The target is dihydrofolate reductase from Insolitispirillum peregrinum.

Target sequence: MGGQVILMIATSLDGYIADSAGGVAWLEPFDSEEVGMAAFLAVVDVVVLGRRTYDQLRAMDEPWPYAGKRVEVLTRRPLDDSPPPGVRATGDVQATVRQARQAGRTVWICGGRSVIAPLLAAGLIDEVELYTVPVILGRGIPLWEPGAQRYRWNLLSVEGFRNGLVRSCYQPRNEEQTGFC

Starting binder: SGAARYLRKQLRRLIKKYDLSDDQAKAARKKLEKFLKKLEEQDDDDEGSNFSAPMTLVMMLESFIKRIKQ

A model of the two together, with the target as the first chain:
């Protein structure tokens, strides 16, 4: 073993990752250099993302931002004719992540909800790096889906930024059963 | 629309950050508007937006700006 599965994501103060229309205008001003995005990407071996995210990045018609990394796209449809090197479709994100983790790879769960939910439910998230944006959306697409099971997490670190953004890092608490065996 | 408003705002920030000339800013705006038009034509999946995609899109736009500034 030895791999690590990291969810790195932003939410509103009230726990949403997007407004009701799927919009992210509330993420202003978010500066990738200030939060160390390049340093984070440097240690990531595998990126897991949803089909909508993949299509959006491809539509930009710019050099692929994850060059040199393996990218797993959760989708039931074929990818386009010429996907960037290292990009694959997967219909089973849990199996994909388990295999990468067992191969000792650092996996970044890029999102969105369709990727996050099954991985959380399967106990496959080793670390959450949460960026809290100082806005209350009131409604939207929640980061955490409602469920009957509770999970406890330990705080690893907290950092504040000039723009009011707060990064908090958590790992699952290893109590009776955290599901990592 | 919400994503379009966000990206246009980020472009204005980047134009200032890199002190783009009027011609360079025009090229960057054209790039963004072409991309936004493509987004309107894409099928909508059952997935919501996430933090990573907007940030990655801004990073890609910034990379384009760095290339035209050189």
């Amino acid at each position: 073993m030895g791999g690590q599965v990291i969810l790195m994501i932003a939410t509103s103060l009230d726990g949403y990752i997007a407004d009701s229309a799927g919009g992210v205008a509330w993420l202003e001003p978010f500066d990738s250099e200030e939060v160390g995005m390049a340093a984070f990407l440097a240690v990531v071996d595998v990126v897991v993302l949803g089909r909508r995210t993949y299509d959006q990045l491809r539509a930009m018609d710019e050099p692929w931002p994850y060059a040199g990394k393996r990218v797993e796209v959760l989708t039931r449809r074929p990818l386009d004719d010429s996907p960037p090197p290292g990009v694959r479709a997967t219909g089973d994100v849990q199996a994909t992540v388990r295999q990468a983790r067992q191969a000792g790879r650092t996996v970044w769960i890029c999102g969105g909800r369709s990727v996050i939910a099954p991985l959380l439910a399967a106990g496959l998230i080793d670390e959450v790096e949460l960026y809290t944006v100082p806005v209350i959306l009131g409604r939207g697409i929640p980061l955490w889906e409602p469920g009957a099971q509770r999970y406890r997490w330990n705080l690893l670190s907290v950092e504040g930024f000039r723009n009011g953004l707060v990064r908090s890092c958590y790992q699952p608490r290893n109590e009776e059963q955290t599901g990592f065996c | 629309s919400g994503a379009a408003r966000y990206l246009r705002k980020q472009l204005r920030r980047l134009i200032k950050k890199y002190d783009l000339s009027d011609d360079q800013a025009k090229a960057a705006r054209k790039k963004l508007e072409k991309f936004l038009k493509k987004l309107e034509e894409q099928d909508d999946d059952d997935e919501g937006s996430n933090f990573s995609a907007p940030m990655t899109l801004v990073m890609m736009l910034e990379s384009f700006i760095k290339r035209i500034k050189q």

Every structure and effect described here is a computed prediction, plausible but never checked by measurement.

## K31Q

Binder K31, in helix 2, forms a salt bridge with target E62 and hydrogen bonds to the backbone of target M60 and D61. Our template, the best design so far, is the starting binder. So if I introduce K31Q, does predicted binding go down?

Yes, it drops. Glutamine hydrogen-bonds to target E62, but the salt bridge and backbone bonds disappear. This acidic patch probably needs lysine's charge and reach.

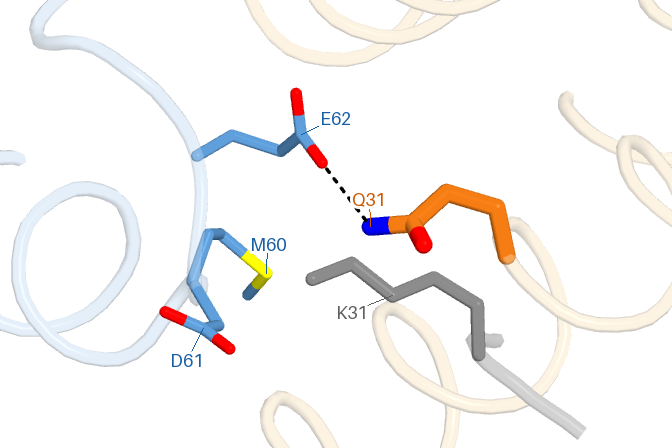
K31Q beside target M60, D61 and E62, with the old side chain gray, the new one orange and target residues blue. Throughout, dashed lines are the polar contacts of just the one model drawn; some don't hold up in repeat predictions, and the text doesn't count them.

## R13K+K31M

Binder R13, in helix 1, has no stable contact, while K31 holds target M60, D61 and E62. Should R13K+K31M go into the affinity-maturation round?

No; it seems to undermine predicted binding. K13 gains a salt bridge with target D31, but M31 merely rests against target E62. Both mutants lacking K31 suffer, which points to the lost lysine, although R13K is not tested alone.

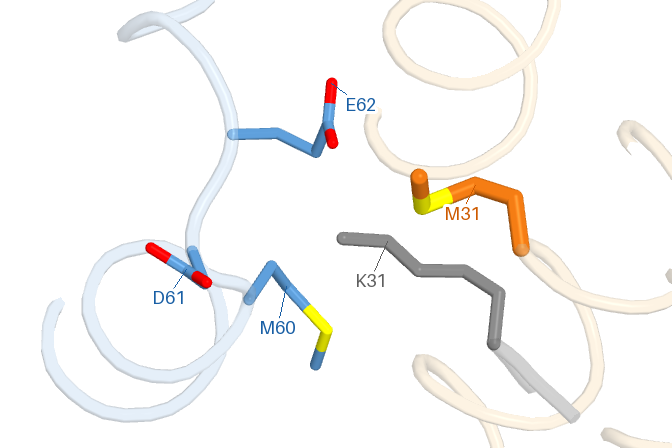
K31M with target M60, D61 and E62.

## F35I

Binder F35, in helix 2, lies against target A59 and M60. Is predicted binding diminished in the F35I mutant?

Yes, diminished. Isoleucine reaches only target M60, and binder F51 loses contact with target I9, A10 and L27 while gaining V24. The broad ring probably covers this surface better and helps seat the binder.

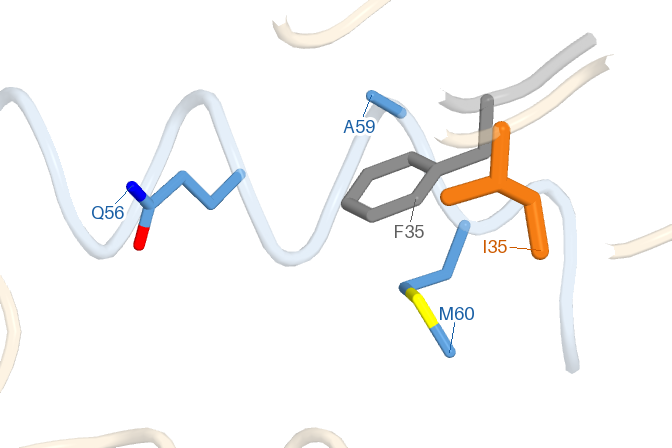
F35I with target Q56, A59 and M60.

## D45S+L57Y

Binder D45, in the loop, grazes target R52 and R77. Binder L57, in helix 3, packs against target L57 and M60. What verdict describes the predicted effect of D45S+L57Y?

Decline. S45 makes no lasting contact. Y57 keeps leucine's partners and hydrogen-bonds to target Q56, but binder F51, A53 and M59 each lose a contact. The larger ring may displace helix 3, though removing a negative charge near arginines could also matter.

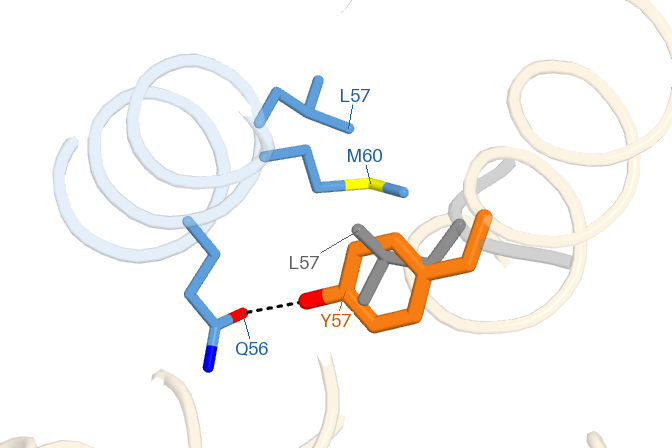
L57Y with target Q56, L57 and M60.

## Q42L+M59Y

Binder Q42, in helix 2, touches target D55 and hydrogen-bonds to its backbone. Binder M59, in helix 3, contacts target M37 and L41. What does Q42L+M59Y do to binding?

It strengthens predicted binding, and this mutant becomes the template. L42 gives up the hydrogen bond but packs against target D55 and Q56, while Y59 spreads across target S32, M37, A38 and L41. Fuller coverage of these surfaces is the likely benefit, though neither substitution can claim it alone.

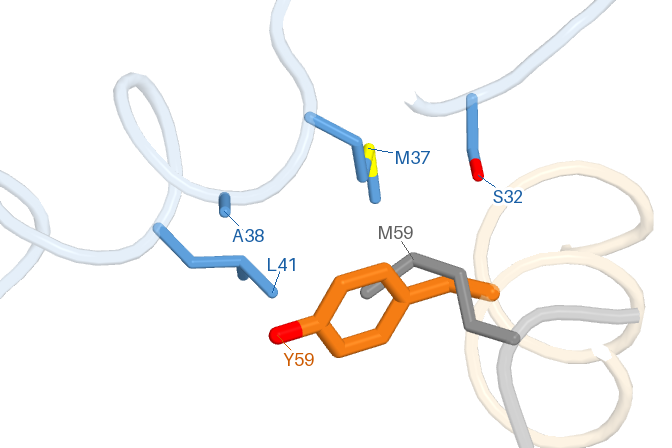
M59Y with target S32, M37, A38 and L41.

## K9R+K17T

In helix 1, binder K9 forms a salt bridge with target E28, and K17 does so with target D31 and E33. So if I introduce K9R+K17T, does predicted binding go down?

Yes, it falls. R9 preserves the bridge to target E28, whereas T17 makes no stable contact. Losing a long, positive side chain beside two acids is the likelier cause.

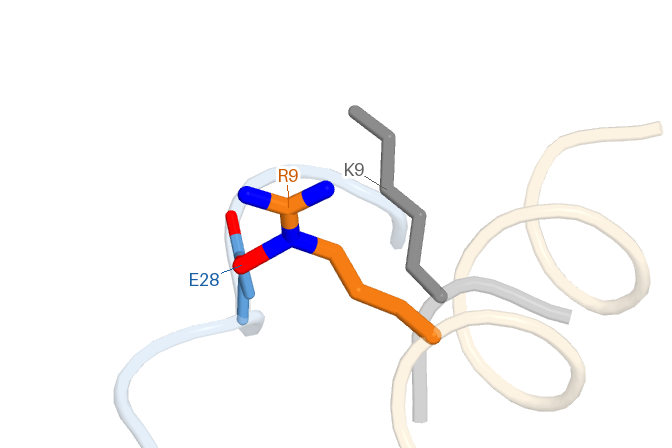
K9R with target E28.

## Q10E+N50P

Binder Q10, in helix 1, only brushes target L27, E28 and F30. Binder N50, in the loop, now just skims target R52 and Q56. Should Q10E+N50P go into the maturation round?

Yes; it seems to boost predicted binding, and it becomes the template. The binder shifts position. E10 hydrogen-bonds to target S32, despite the like charge of target D31 nearby, and P50 settles against target I17 and A18. Proline may stiffen the loop, but the two substitutions and the shift cannot be disentangled.

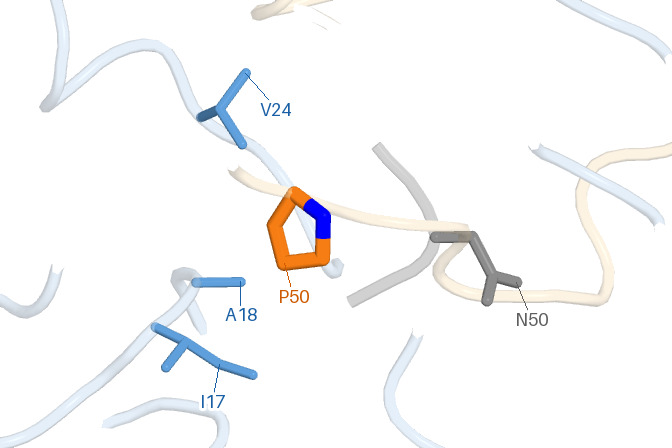
N50P with target I17, A18 and V24, the old binder laid onto the new pose.

## V58W

Binder V58, in helix 3, rests against target S32. Is predicted binding diminished in the V58W mutant?

Yes, greatly. Tryptophan hardly touches target S32, the binder moves, and binder Y6 and K9 lose hydrogen bonds to the target backbone at E28 and F30. There is probably no room for so large a ring.

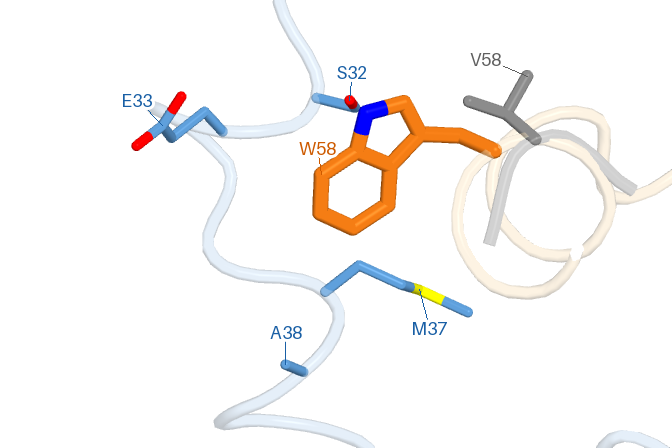
V58W with target S32, E33, M37 and A38.

## F64Y

Binder F64, in helix 3, packs against target E62. What is the predicted consequence of F64Y?

None. Tyrosine makes the same contact, and its hydroxyl apparently finds nothing useful to do. The template keeps F64.

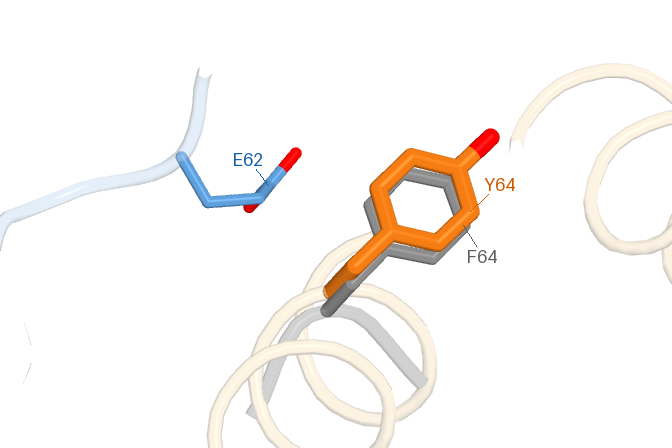
F64Y with target E62.

## L42Q+Y59I

Binder L42 contacts target D55 and Q56, while Y59 now covers target M37, A38, L41 and P65. What does L42Q+Y59I do to binding?

It weakens predicted binding sharply. Q42 retains only target Q56, and I59 only target L41. Glutamine merely restores the starting residue, so I suspect that isoleucine is too short to fill the hydrophobic patch, though the pair does not prove it.

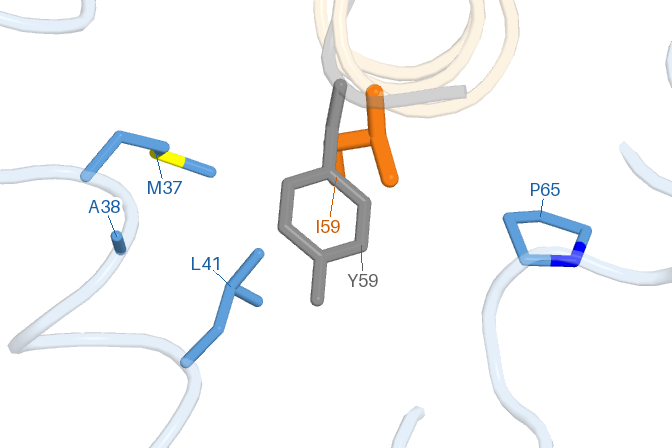
Y59I with target M37, A38, L41 and P65.

## S49T+L61I

Binder S49, in the loop, hydrogen-bonds to target T53 and the backbone of C110, and touches target G111. Binder L61, in helix 3, packs against target M60. So if I introduce S49T+L61I, does predicted binding go down?

Yes, steeply. The binder shifts, T49 trades serine's contacts for target R52, and I61 nearly loses target M60. Helix 1 also loses hydrogen bonds to the target backbone. These modest changes in shape may unseat the binder, but we cannot tell which is responsible.

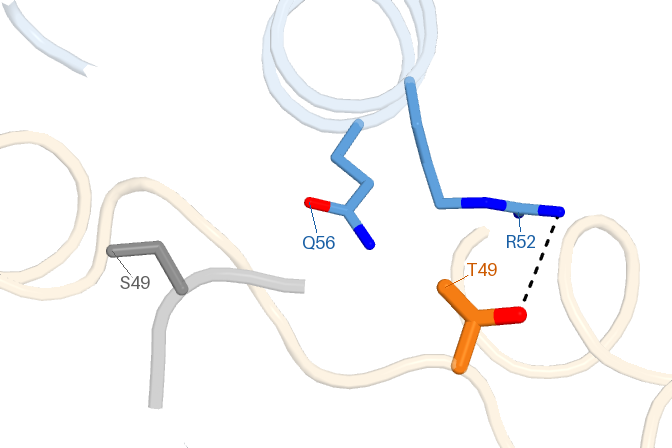
S49T with target R52 and Q56, the old binder laid onto the new pose.

## K17L+G48P

Binder K17 now forms a salt bridge with target E33 alone. Binder G48, in the loop, lightly touches target R52, T53, G112 and R113. Should K17L+G48P go into the maturation round?

No; it seems to undermine predicted binding. P48 gains contacts with target G22 and I141, but L17 finds no partner. As with K17T, the lost charge is a plausible cause, although proline could also strain the loop.

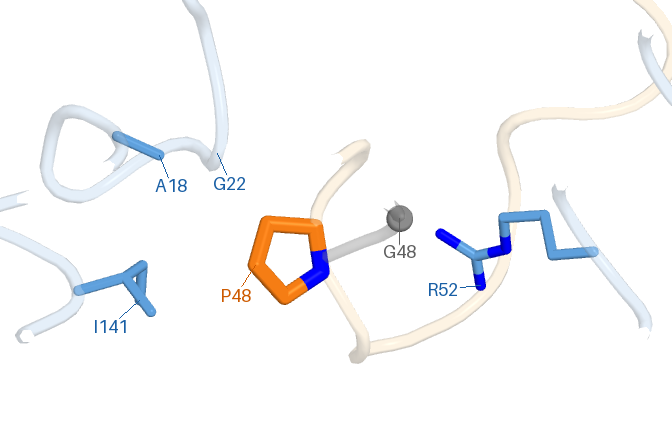
G48P with target A18, G22, R52 and I141, the old binder laid onto the new pose.

## S52G

Binder S52, in helix 3, packs against target W108 and C110 and hydrogen-bonds to the latter's backbone. Is predicted binding diminished in the S52G mutant?

No; it is enhanced, and this mutant becomes the template. Glycine scarcely touches either residue, while binder S49 gains packing against target C110 and binder E10 against target S32. Perhaps serine crowds this spot, and its hydrogen bond is not worth the space.

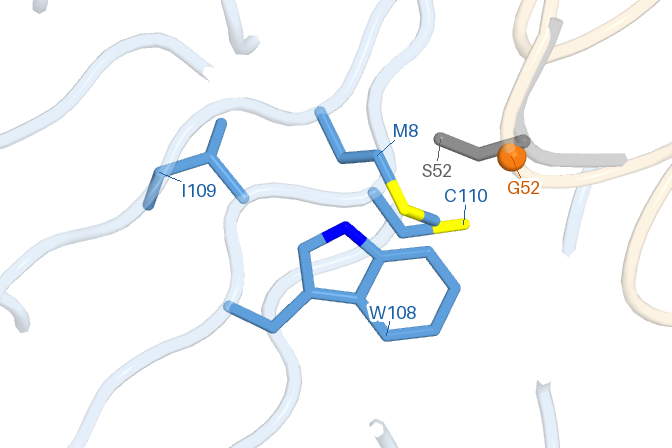
S52G with target M8, W108, I109 and C110.

## S49V+P54L

Binder S49 hydrogen-bonds to target T53 and C110 and packs against both and G111. Binder P54, in helix 3, now has no stable contact. Which verdict describes the predicted effect of S49V+P54L?

Improvement, so this mutant becomes the template. V49 only grazes target V24 and Q56, and L54 target V24 and L27, which explains little. However, binder P50 moves from target I17 onto T53, G111 and G112, so the loop may sit better. Valine is branched like threonine, so branching at position 49 seems insufficient to explain the S49T+L61I result.

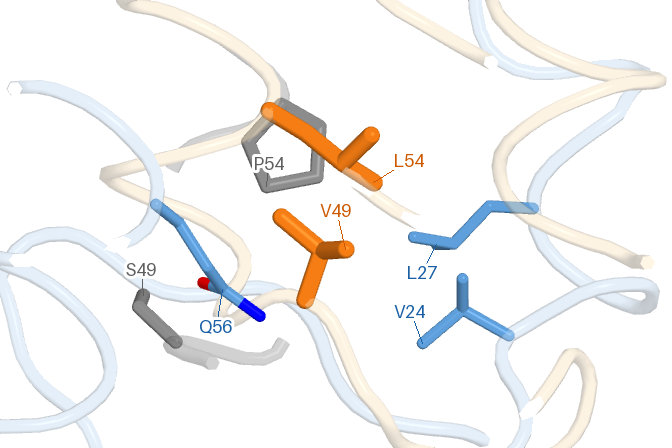
S49V+P54L with target V24, L27 and Q56, the old binder laid onto the new pose.

## E40D+D46G

Binder E40, in helix 2, has no stable contact, and D46, in the loop, just brushes target A21 and G22. What does E40D+D46G do to binding?

Nothing notable; predicted binding holds steady, and the template stays. D40 remains unengaged, and G46 skims target A21, G22 and I141. Both positions appear peripheral.

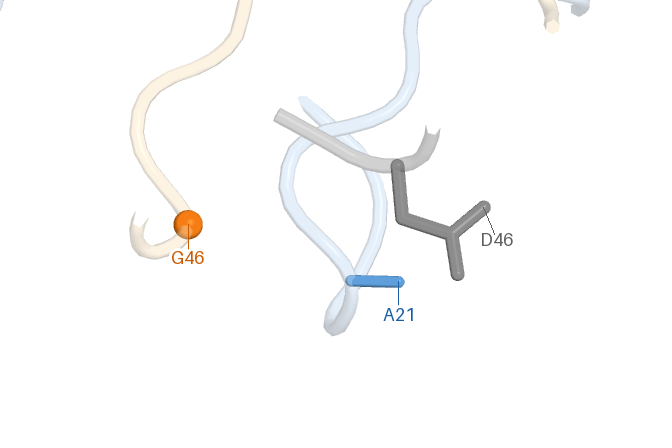
D46G with target A21, the old binder laid onto the new pose.

## D46G+S63Q

Binder D46 again starts in faint contact with target A21 and G22, while S63, in helix 3, has no regular partner. So if I introduce D46G+S63Q, does predicted binding go down?

No, it holds steady, and the template stays. G46 keeps the same faint contacts and Q63 makes none, so probably neither position contributes much.

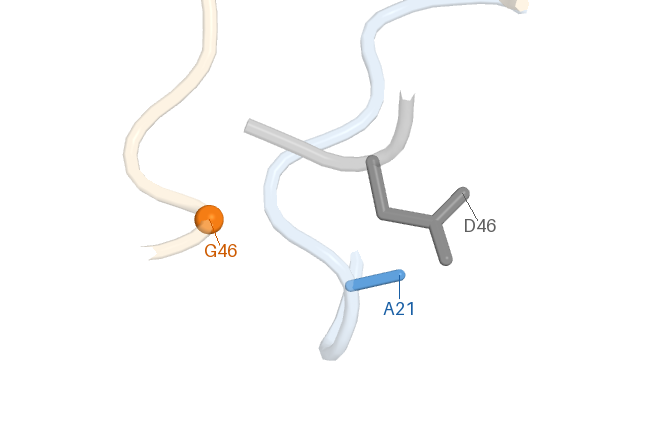
D46G, from the D46G+S63Q mutant, with target A21, the old binder laid onto the new pose.

## What the target wants

The best design carries Q10E+Q42L+S49V+N50P+S52G+P54L+M59Y. It is predicted to bind far better than the starting binder, with a confidently modelled interface.

Final binder: SGAARYLRKELRRLIKKYDLSDDQAKAARKKLEKFLKKLEELDDDDEGVPFGALMTLVYMLESFIKRIKQ

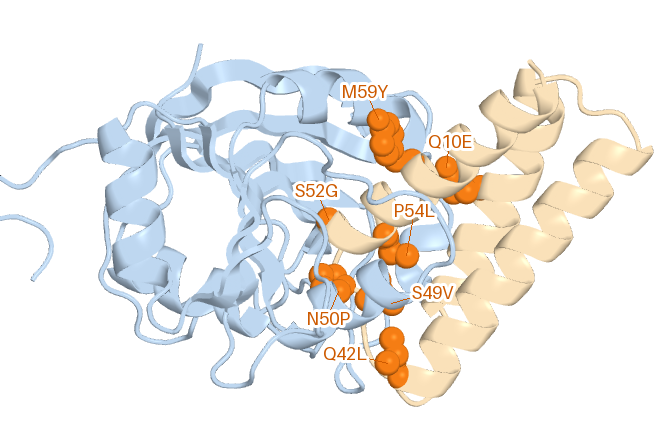
The whole final complex, with the target pale blue, the binder pale orange and side chains that differ from the start as orange spheres.

The predictions favor a hydrophobic core on helix 3. Binder F51 lies among target M8, I9, A10, L27, F30, V35 and Y131, supported by binder M55, T56, L57 and M60, although F51, M55, T56 and M60 are never varied. A large aromatic at binder position 59 appears to suit target M37, A38 and L41. On helix 2, F35 and L42 cover the target surface from D55 to E62.

Around this core, the predictions favor long, positive side chains facing acids: binder K31 against target E62 most clearly, and probably K17 against target E33. Binder R13 and R67 add salt bridges, while Y6, K9 and E10 hydrogen-bond along the target stretch from E28 to S32.

They also favor glycine at binder position 52 and, as pairs, E10 with P50 and V49 with L54. Positions 40, 46, 63 and 64 tolerate the substitutions tried. The changes to avoid are a bulky ring at 58, a smaller side chain at 35 and loss of the charge at 31. With less certainty, the same goes for losing the charge at 17, shortening 59, enlarging 57 and combining T49 with I61.